Designing a minibinder against a DUF3168 protein from Actinoplanes

The site on this target, a DUF3168 domain-containing protein from Actinoplanes, is largely a face of beta strands bordered by loops. It mixes aromatic and aliphatic side chains with aspartates and exposed backbone. A helical binder, here 77 residues long, has to cover the nonpolar patches while giving partners to the polar groups it shields from water.

Target sequence: MITEHAAPVLAALRGIANPALTVSDGPADPQNPPDLPYVVPYISIDVPDAVSFEEAYDKVTCTIAVHSVAGNSDAVRRVADRVLAALLGLRPVIPGRDCSRIRRVDGQPPDWDRSTGRLLVWQVDVFEYETLPG

Starting binder: SEELYRLLEELSKNPPARSIAKYLFNKAARKYGGDKERVMREFVEDAYRVYVDNVPEFRPFDDEEFKRVIREFYERQ

Structure prediction before any mutation:
């Protein structure tokens, strides 16, 4: 379930080009972080717990919290704009499910970290789409 | 569980991993305001879901035990 919902989102982010944008698989390894800039998507689904003979129509909501990471706020905003361009309005294709278009539902302004000896700045943009059996 | 606590400590060394936790806590705080208990409960549910869906190492553990450990870990922060 989560894999099918995550795949089209990851494909869209990995498809960003000119220049390509590094996409981390979940949390970046602190011992071997990617070169700046990069994005870290956190993808989760909300699946109803109910079990019934009619559960085949159950709605799934997929939430994508994207962290855009760079060395300064201006660079972060440029990365975030590229993420928006790749995801906003996209209708994922999942076999056996009708998918809504991805919309942006939340976000946080840039924040900072210096604990690694260099300045890291990141911004959170949260996206959502829904699926039904189809 | 000592293993769950250790995994959370290792994850917390990663700045973006700390950032998602901060985001989820702030989201809960915006929703429930000064009701600190409800903020913590909402945060733990959200963090649990994110960790299980994005970090395979957390998937073998019992859901209620993991939520309890998440709460304990972040209450000490």
């Amino acid at each position: 379930m989560i894999t099918e919902h995550a795949a089209p989102v990851l494909a869209a982010l990995r498809g960003i080009a000119n220049p390509a944008l590094t996409v981390s698989d979940g949390p970046a390894d602190p011992q071997n972080p990617p070169d700046l800039p990069y994005v870290v998507p956190y993808i989760s689904i909300d699946v109803p717990d109910a079990v019934s003979f009619e559960e085949a129509y159950d709605k799934v909501t997929c939430t994508i919290a994207v962290h855009s990471v760079a060395g300064n706020s201006d660079a972060v905003r440029r990365v975030a704009d590229r993420v928006l361009a790749a995801l906003l309005g996209l209708r994922p294709v999942i076999p056996g499910r009708d998918c809504s278009r991805i919309r942006r539902v939340d976000g946080q302004p840039p924040d900072w970290d210096r604990s690694t000896g260099r300045l890291l700045v990141w911004q959170v943009d949260v996206f959502e789409y829904e699926t039904l059996p189809g | 569980s000592e293993e769950l606590y250790r995994l959370l400590e290792e994850l917390s060394k990663n700045p973006p991993a700390r950032s998602i936790a901060k985001y989820l806590f702030n989201k809960a705080a915006r929703k429930y305001g000064g009701d600190k208990e409800r903020v913590m409960r909402e945060f733990v549910e959200d963090a649990y879901r994110v960790y299980v869906d994005n970090v395979p190492e957390f998937r073998p553990f019992d859901d209620e035990e993991f939520k309890r450990v998440i709460r304990e870990f972040y209450e000490r922060q």

All structures and outcomes here come from computation, and none from experiment. Each step is compared with the parent, the best design so far.

At the start, the binder's second helix lies across the strands, with P16 on target V40, S19 hydrogen bonded to target H67 and W122, and I20 on target Y42 and H67. Binder R18, K22 and R30 form salt bridges with target D113, D111 and D106, respectively. The third helix meets target Y42 through I45.

Step 1, N14->I + I20->Y, leaves predicted binding about the same. In the binder's first loop, I14 trades a hydrogen bond to the backbone of target A28 for packing on target P27 and P30. The larger Y20 keeps target Y42 and H67 and reaches A65 and V124, but binder S19 loses its bond to target H67. Added packing may offset the lost hydrogen bonds. The starting design remains the parent.

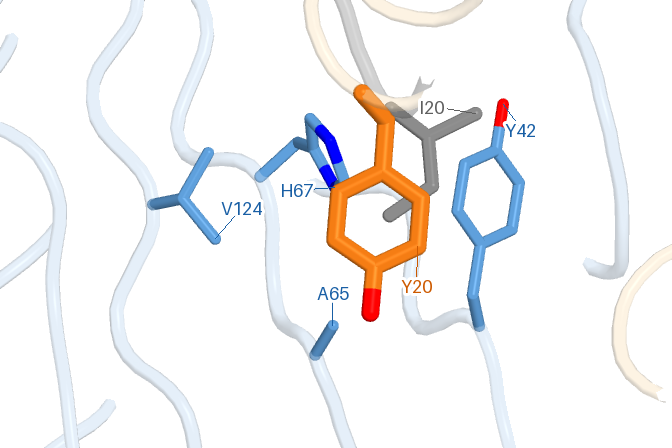
Binder I20->Y beside target Y42, A65, H67 and V124, with the old side chain in gray, the new one in orange and target residues in blue. The close-ups each come from a single predicted structure, whose polar contacts are dashed; some don't hold up in repeat predictions, and the text doesn't count them.

Step 2 is I20->L + K27->I, and predicted binding is weaker. No reliable bound structure emerges, so new contacts cannot be read. Binder K27 has no consistent contact to lose, while leucine branches differently from I20 and may fit less well against target Y42 and H67. Either substitution could be responsible, and both are dropped.

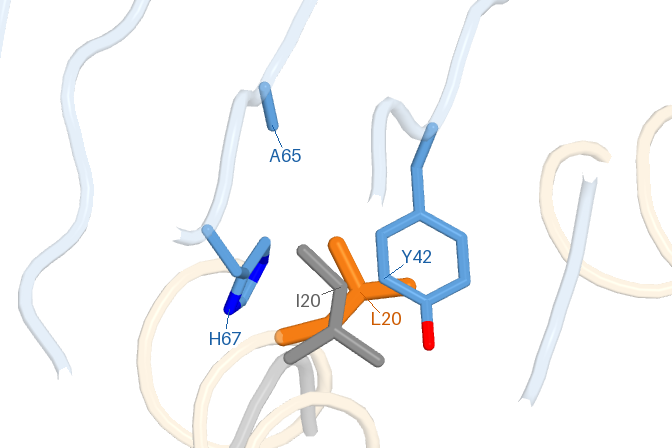
Binder I20->L with target Y42, A65 and H67.

In step 3, D53->Q makes no real difference to predicted binding. Glutamine on the binder's third helix keeps the contact with target S44 and the hydrogen bond to the I45 backbone, losing only the packing on I2. A neutral amide apparently serves as well as the carboxylate here. The parent keeps D53.

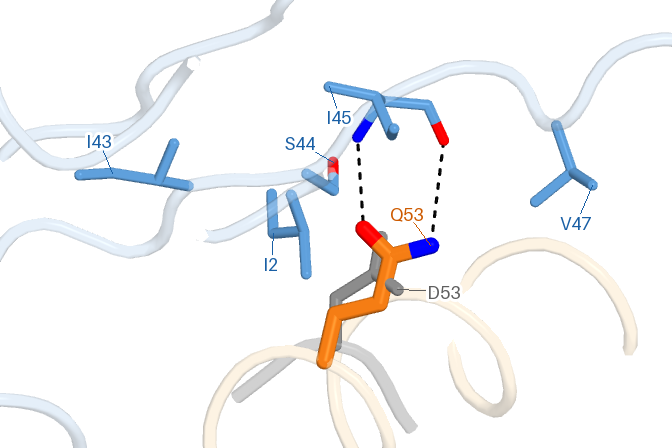
Binder D53->Q with target I2, I43, S44, I45 and V47.

With N14->D + V52->R in step 4, predicted binding is stronger. Binder D14 gives up the hydrogen bond to target A28 and only grazes that loop. On the third helix, where V52 has no lasting contact, the long R52 reaches the backbone of target I45, and binder R49 now lies against target D46. This extra hold on the strand is a plausible source of the gain, though the two substitutions are not separated. The pair becomes the new parent.

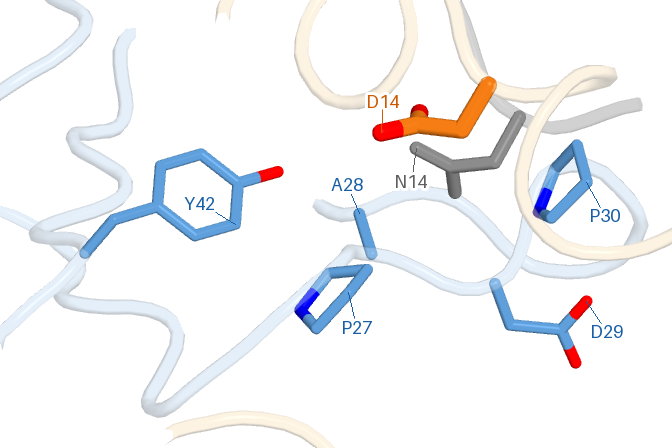
Binder N14->D near target P27, A28, D29, P30 and Y42.

Step 5 combines D14->N + P16->H + I20->Q + V39->I, with predicted binding essentially unchanged. Binder N14 recovers the bond to target A28. H16 hydrogen bonds to target Y38 and covers V40 and V69, Q20 hydrogen bonds to target H67, and I39 stays off the interface. Meanwhile binder P15 loses target L120 and W122, so gains and losses may cancel. The parent stands.

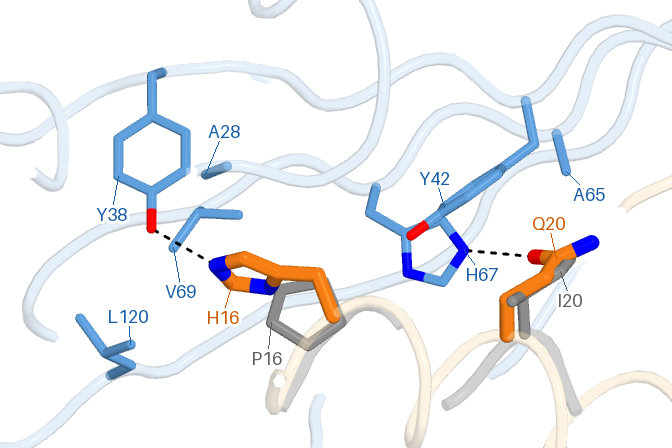
Binder P16->H + I20->Q among target Y38, Y42, H67 and V69.

Predicted binding weakens in step 6, P16->S + A17->R. The parent's P16, near the start of the second helix, rests on target H67, whereas the small, polar serine hardly reaches V40, Y42 or H67. Binder R17 finds the target's G26 backbone and P27, but the backbone hydrogen bond from A17 to target Y42 is gone. New loop contacts seem a poor exchange for contact with the strands, and neither substitution is kept.

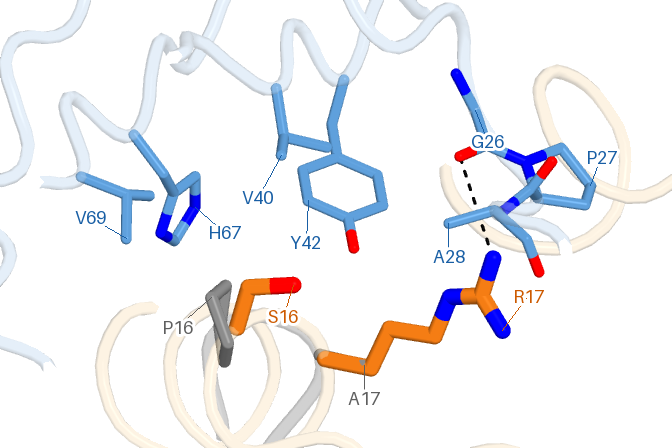
Binder P16->S + A17->R with target G26, P27, V40, Y42 and H67.

Step 7, P15->L + D53->Y, gives much weaker predicted binding and no dependable pose. Binder P15 normally sits against target D113, T116, L120 and W122, and proline suits the first turn of a helix. Leucine could disturb that seat, or tyrosine could be too bulky where D53 meets the target's I45 backbone. The pair is discarded.

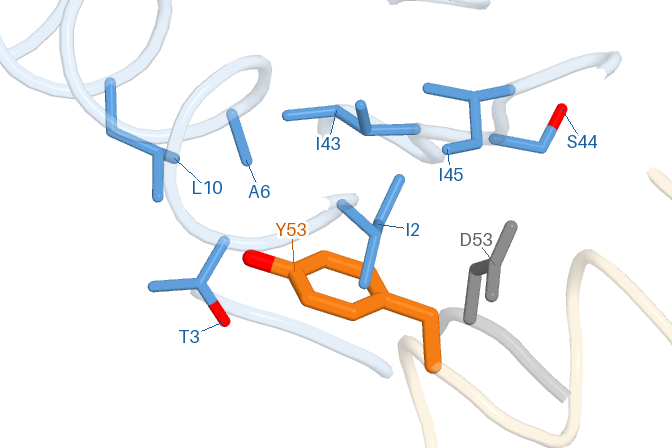
Binder D53->Y with target I2, I43, S44 and I45 among its neighbors.

For S19->T + V50->I in step 8, predicted binding falls sharply, and the binder cannot be placed with confidence. Each substitution adds just one carbon, at binder S19 against target H67 and W122, and at binder V50 against target Y42. At least one of these positions may have little room to spare. The parent is unchanged.

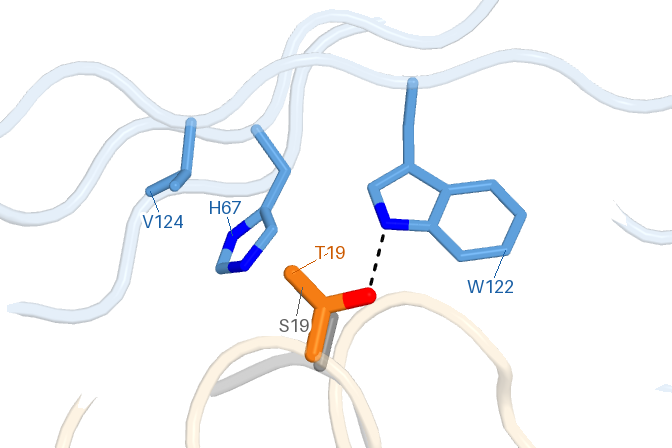
Binder S19->T beside target H67, W122 and V124.

Step 9 makes the single substitution D14->S, and predicted binding is weaker. Serine restores a hydrogen bond to the backbone of target A28, but the neighboring helix contacts shift: binder P15 leaves target W122, and binder P16 moves from target H67 to V40 and Y42. Position 14 may matter more for how it seats the helix than for its own contacts. D14 stays.

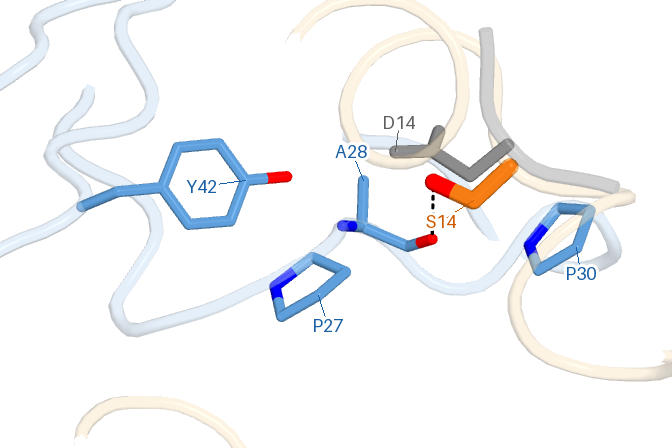
Binder D14->S near target P27, A28, P30 and Y42.

N54->Y, in step 10, makes predicted binding far weaker, with no trustworthy pose. The binder's asparagine lies on target Y42 and hydrogen bonds to the I43 backbone. A compact amide is well suited to pairing with exposed strand backbone, and a tyrosine ring probably both loses that bond and crowds the site. N54 is retained.

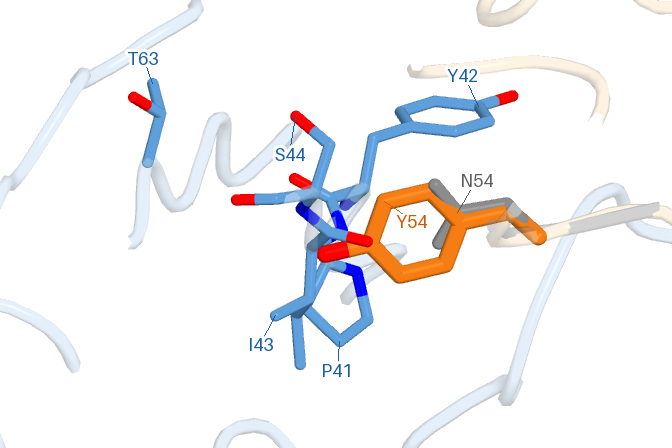
Binder N54->Y, laid onto the earlier design's pose, with target P41, Y42, I43, S44 and T63.

Step 11 brings A17->V + S19->N + R30->Q + R49->A, and predicted binding is much weaker. The bound arrangement is too uncertain to interpret. The substitutions enlarge two small binder residues beside target Y42, H67 and W122, remove the charge that pairs with target D106, and shorten the side chain touching target D46. No single cause can be picked out, and all are dropped.

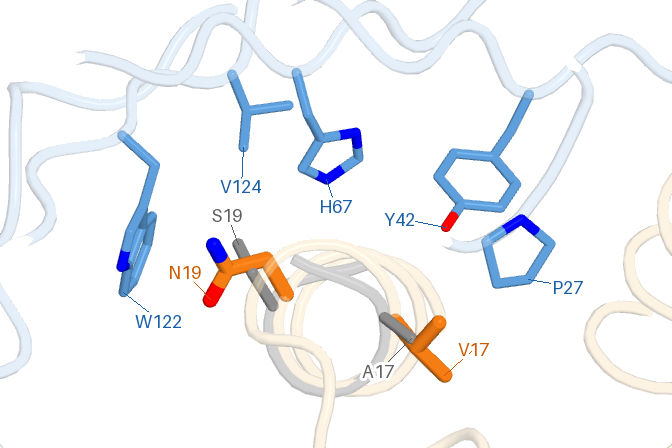
Binder S19->N + A17->V with target P27, Y42, H67, W122 and V124.

In step 12, S19->E + I20->N, predicted binding again drops steeply and no convincing pose forms. Glutamate puts a longer, charged group where the binder's serine bonds to target H67 and W122, while asparagine offers target Y42 less nonpolar surface than isoleucine does. Either could be costly, and the parent stays.

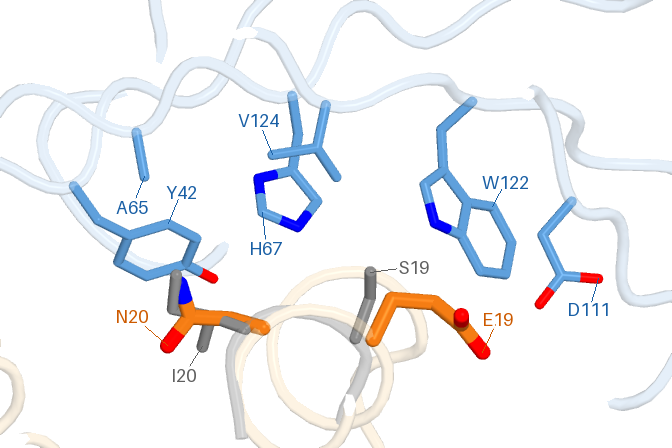
Binder S19->E + I20->N, laid onto the earlier design's pose, with target Y42, H67, D111 and W122.

Step 13 is D14->S + P15->I + S19->P + I20->Q, for which predicted binding is weaker. Binder I15 holds target T116 and L120 but loses D113 and W122. P19 still touches target W122 but has no hydroxyl for serine's hydrogen bonds, although Q20 supplies a bond to target H67. S14 makes only glancing contact, and since it is unfavorable alone, it may explain part of the loss. The set is not kept.

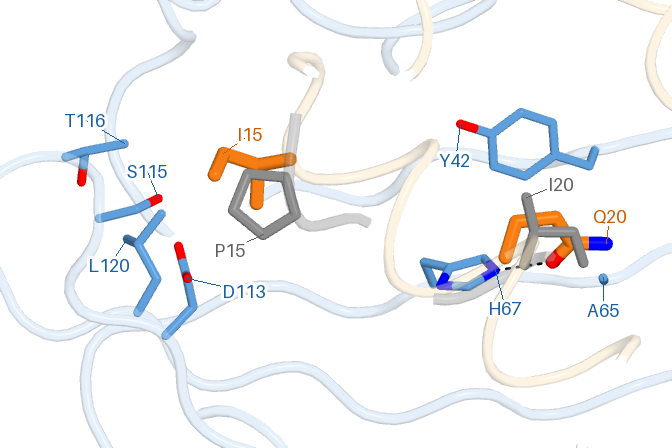
Binder P15->I + I20->Q with target Y42, H67, D113, T116 and L120.

Step 14 tries P16->I alone, and predicted binding is much stronger. Where the binder's proline touches only target H67, isoleucine packs against V40, H67, V69 and W122, and its backbone hydrogen bonds to target Y42. A branched hydrocarbon appears to fill this largely nonpolar patch well. That reading fits the earlier steps, in which serine scarcely reaches the patch and the more polar histidine covers part of it without a net gain, though both come with other substitutions. I16 is carried into the new parent.

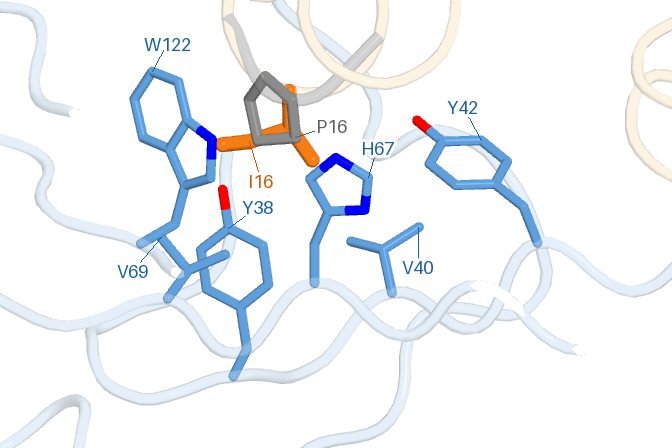
Binder P16->I among target Y38, V40, Y42, H67, V69 and W122.

With S12->T + I20->E + D53->Q + P60->K in step 15, predicted binding is stronger. Binder E20 keeps contact with target Y42 and hydrogen bonds to H67, and binder N26 gains a bond to target Q108. Q53 reproduces the aspartate's contacts with target I2, S44 and I45, while T12 and K60 make no stable contact. The new hydrogen bonds may outweigh the one lost between the I16 backbone and target Y42, but no substitution can be credited alone. All four pass into the parent.

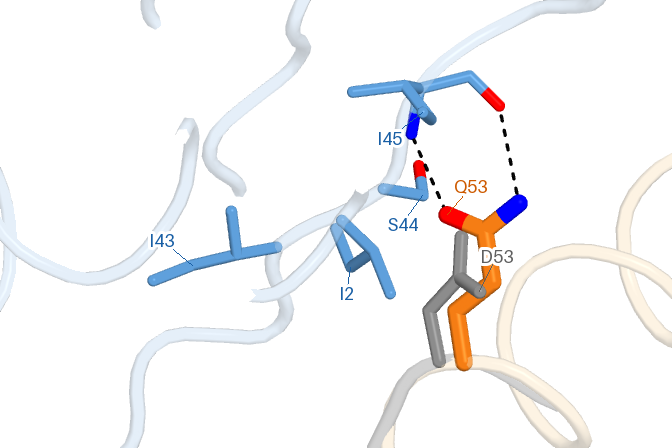
Binder D53->Q beside target I2, I43, S44 and I45.

Step 16, D14->N + S19->F + Q53->D + E75->R, leaves predicted binding far weaker. Binder F19 packs on target D113, L120 and W122 but cannot make serine's hydrogen bonds. Binder P15 loses target D113 and W122, and I16 loses target H67, suggesting that the ring displaces its neighbors. N14 only brushes the target, D53 keeps the same contacts, and R75 is off the interface, so F19 is the likeliest cause. The parent is kept.

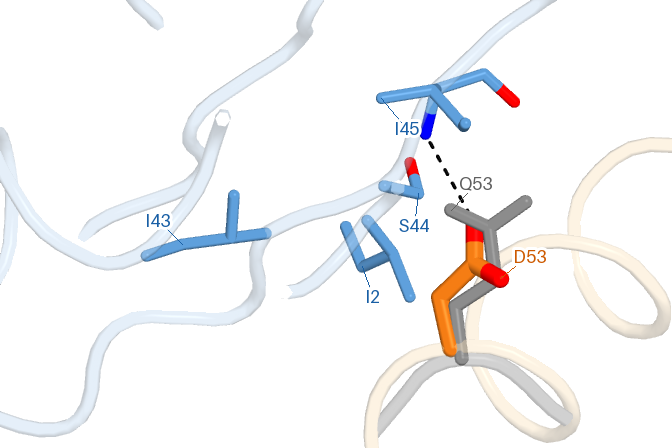
Binder Q53->D beside target I2, I43, S44 and I45.

In step 17, P15->W + S19->K + R30->H + V50->T, predicted binding is much weaker and the pose is unresolved. Two compact binder residues beside target W122 become large, histidine is a poor stand-in for the arginine paired with target D106, and threonine brings a hydroxyl to the nonpolar contact with target Y42. Any of these could contribute, and none is adopted.

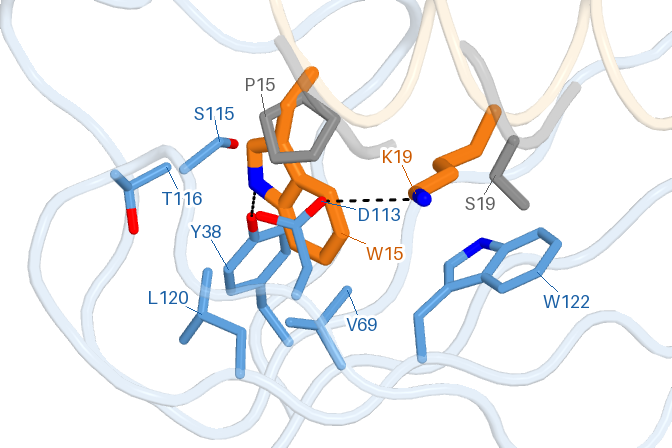
Binder P15->W + S19->K with target D113, T116, L120 and W122.

Predicted binding holds level in step 18, V55->I. Both side chains, in the loop after the binder's third helix, rest on target P27, and the added carbon finds no new partner. The parent keeps valine.

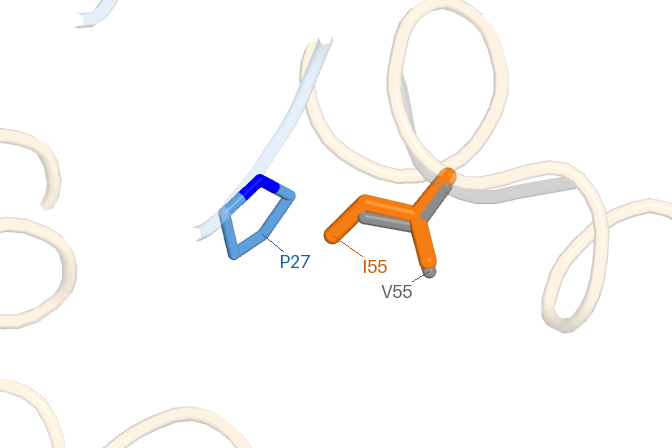
Binder V55->I against target P27.

Step 19 is D14->Q + E20->Y, and predicted binding is far weaker. Binder Q14 bonds to the target's A28 backbone and touches P30. Y20 covers target Y42, A65, H67 and V124, as in step 1, but lacks glutamate's bond to H67. Elsewhere, binder P15 loses target T116, I16 loses target V40, and R18 loses its salt bridge to target D113. Since tyrosine is tolerated in step 1, the cost probably depends on the surrounding residues or on Q14. Both substitutions are dropped.

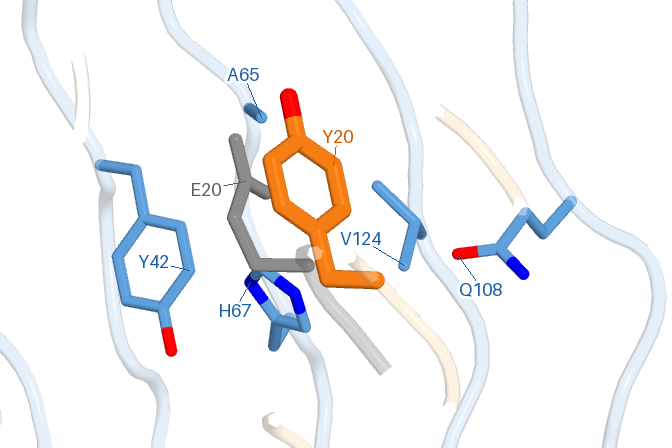
Binder E20->Y with target Y42, A65, H67, Q108 and V124.

The best design overall is the one from step 15, carrying S12->T + N14->D + P16->I + I20->E + V52->R + D53->Q + P60->K. Its modelled interface is confident, and its predicted binding is much stronger than that of the starting design.

Final binder: SEELYRLLEELTKDPIARSEAKYLFNKAARKYGGDKERVMREFVEDAYRVYRQNVPEFRKFDDEEFKRVIREFYERQ

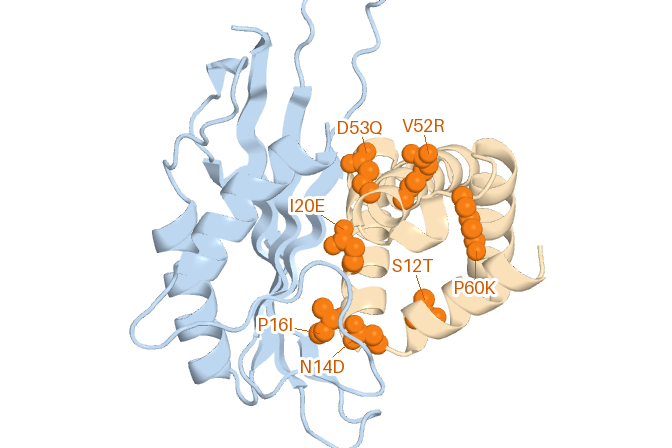
The final complex, with the target in pale blue, the binder in pale orange and side chains that differ from the start as orange spheres.

On the binder's second helix, the predictions favor a branched nonpolar residue at position 16, covering target V40, H67, V69 and W122. They favor keeping P15 and S19 beside it: every step that replaces either weakens predicted binding, though always alongside other substitutions. Position 20 is more permissive, and in the best design a glutamate there lies on target Y42 and hydrogen bonds to H67. Binder R18, K22 and R30 match the target's aspartates, and binder Y23 and N26 add hydrogen bonds to target D106 and Q108.

On the third helix, the predictions favor V50 on target Y42, the compact amide of N54 at the target's I43 backbone, and aspartate or glutamine at position 53 for its I45 backbone. Valine or isoleucine at binder position 55 suits target P27, and aspartate is preferred to serine at binder position 14 despite making little contact. The things to avoid are an aromatic ring at 54, probably added bulk at 15 and 19, and loop contacts gained at the expense of the second helix's fit on the strands.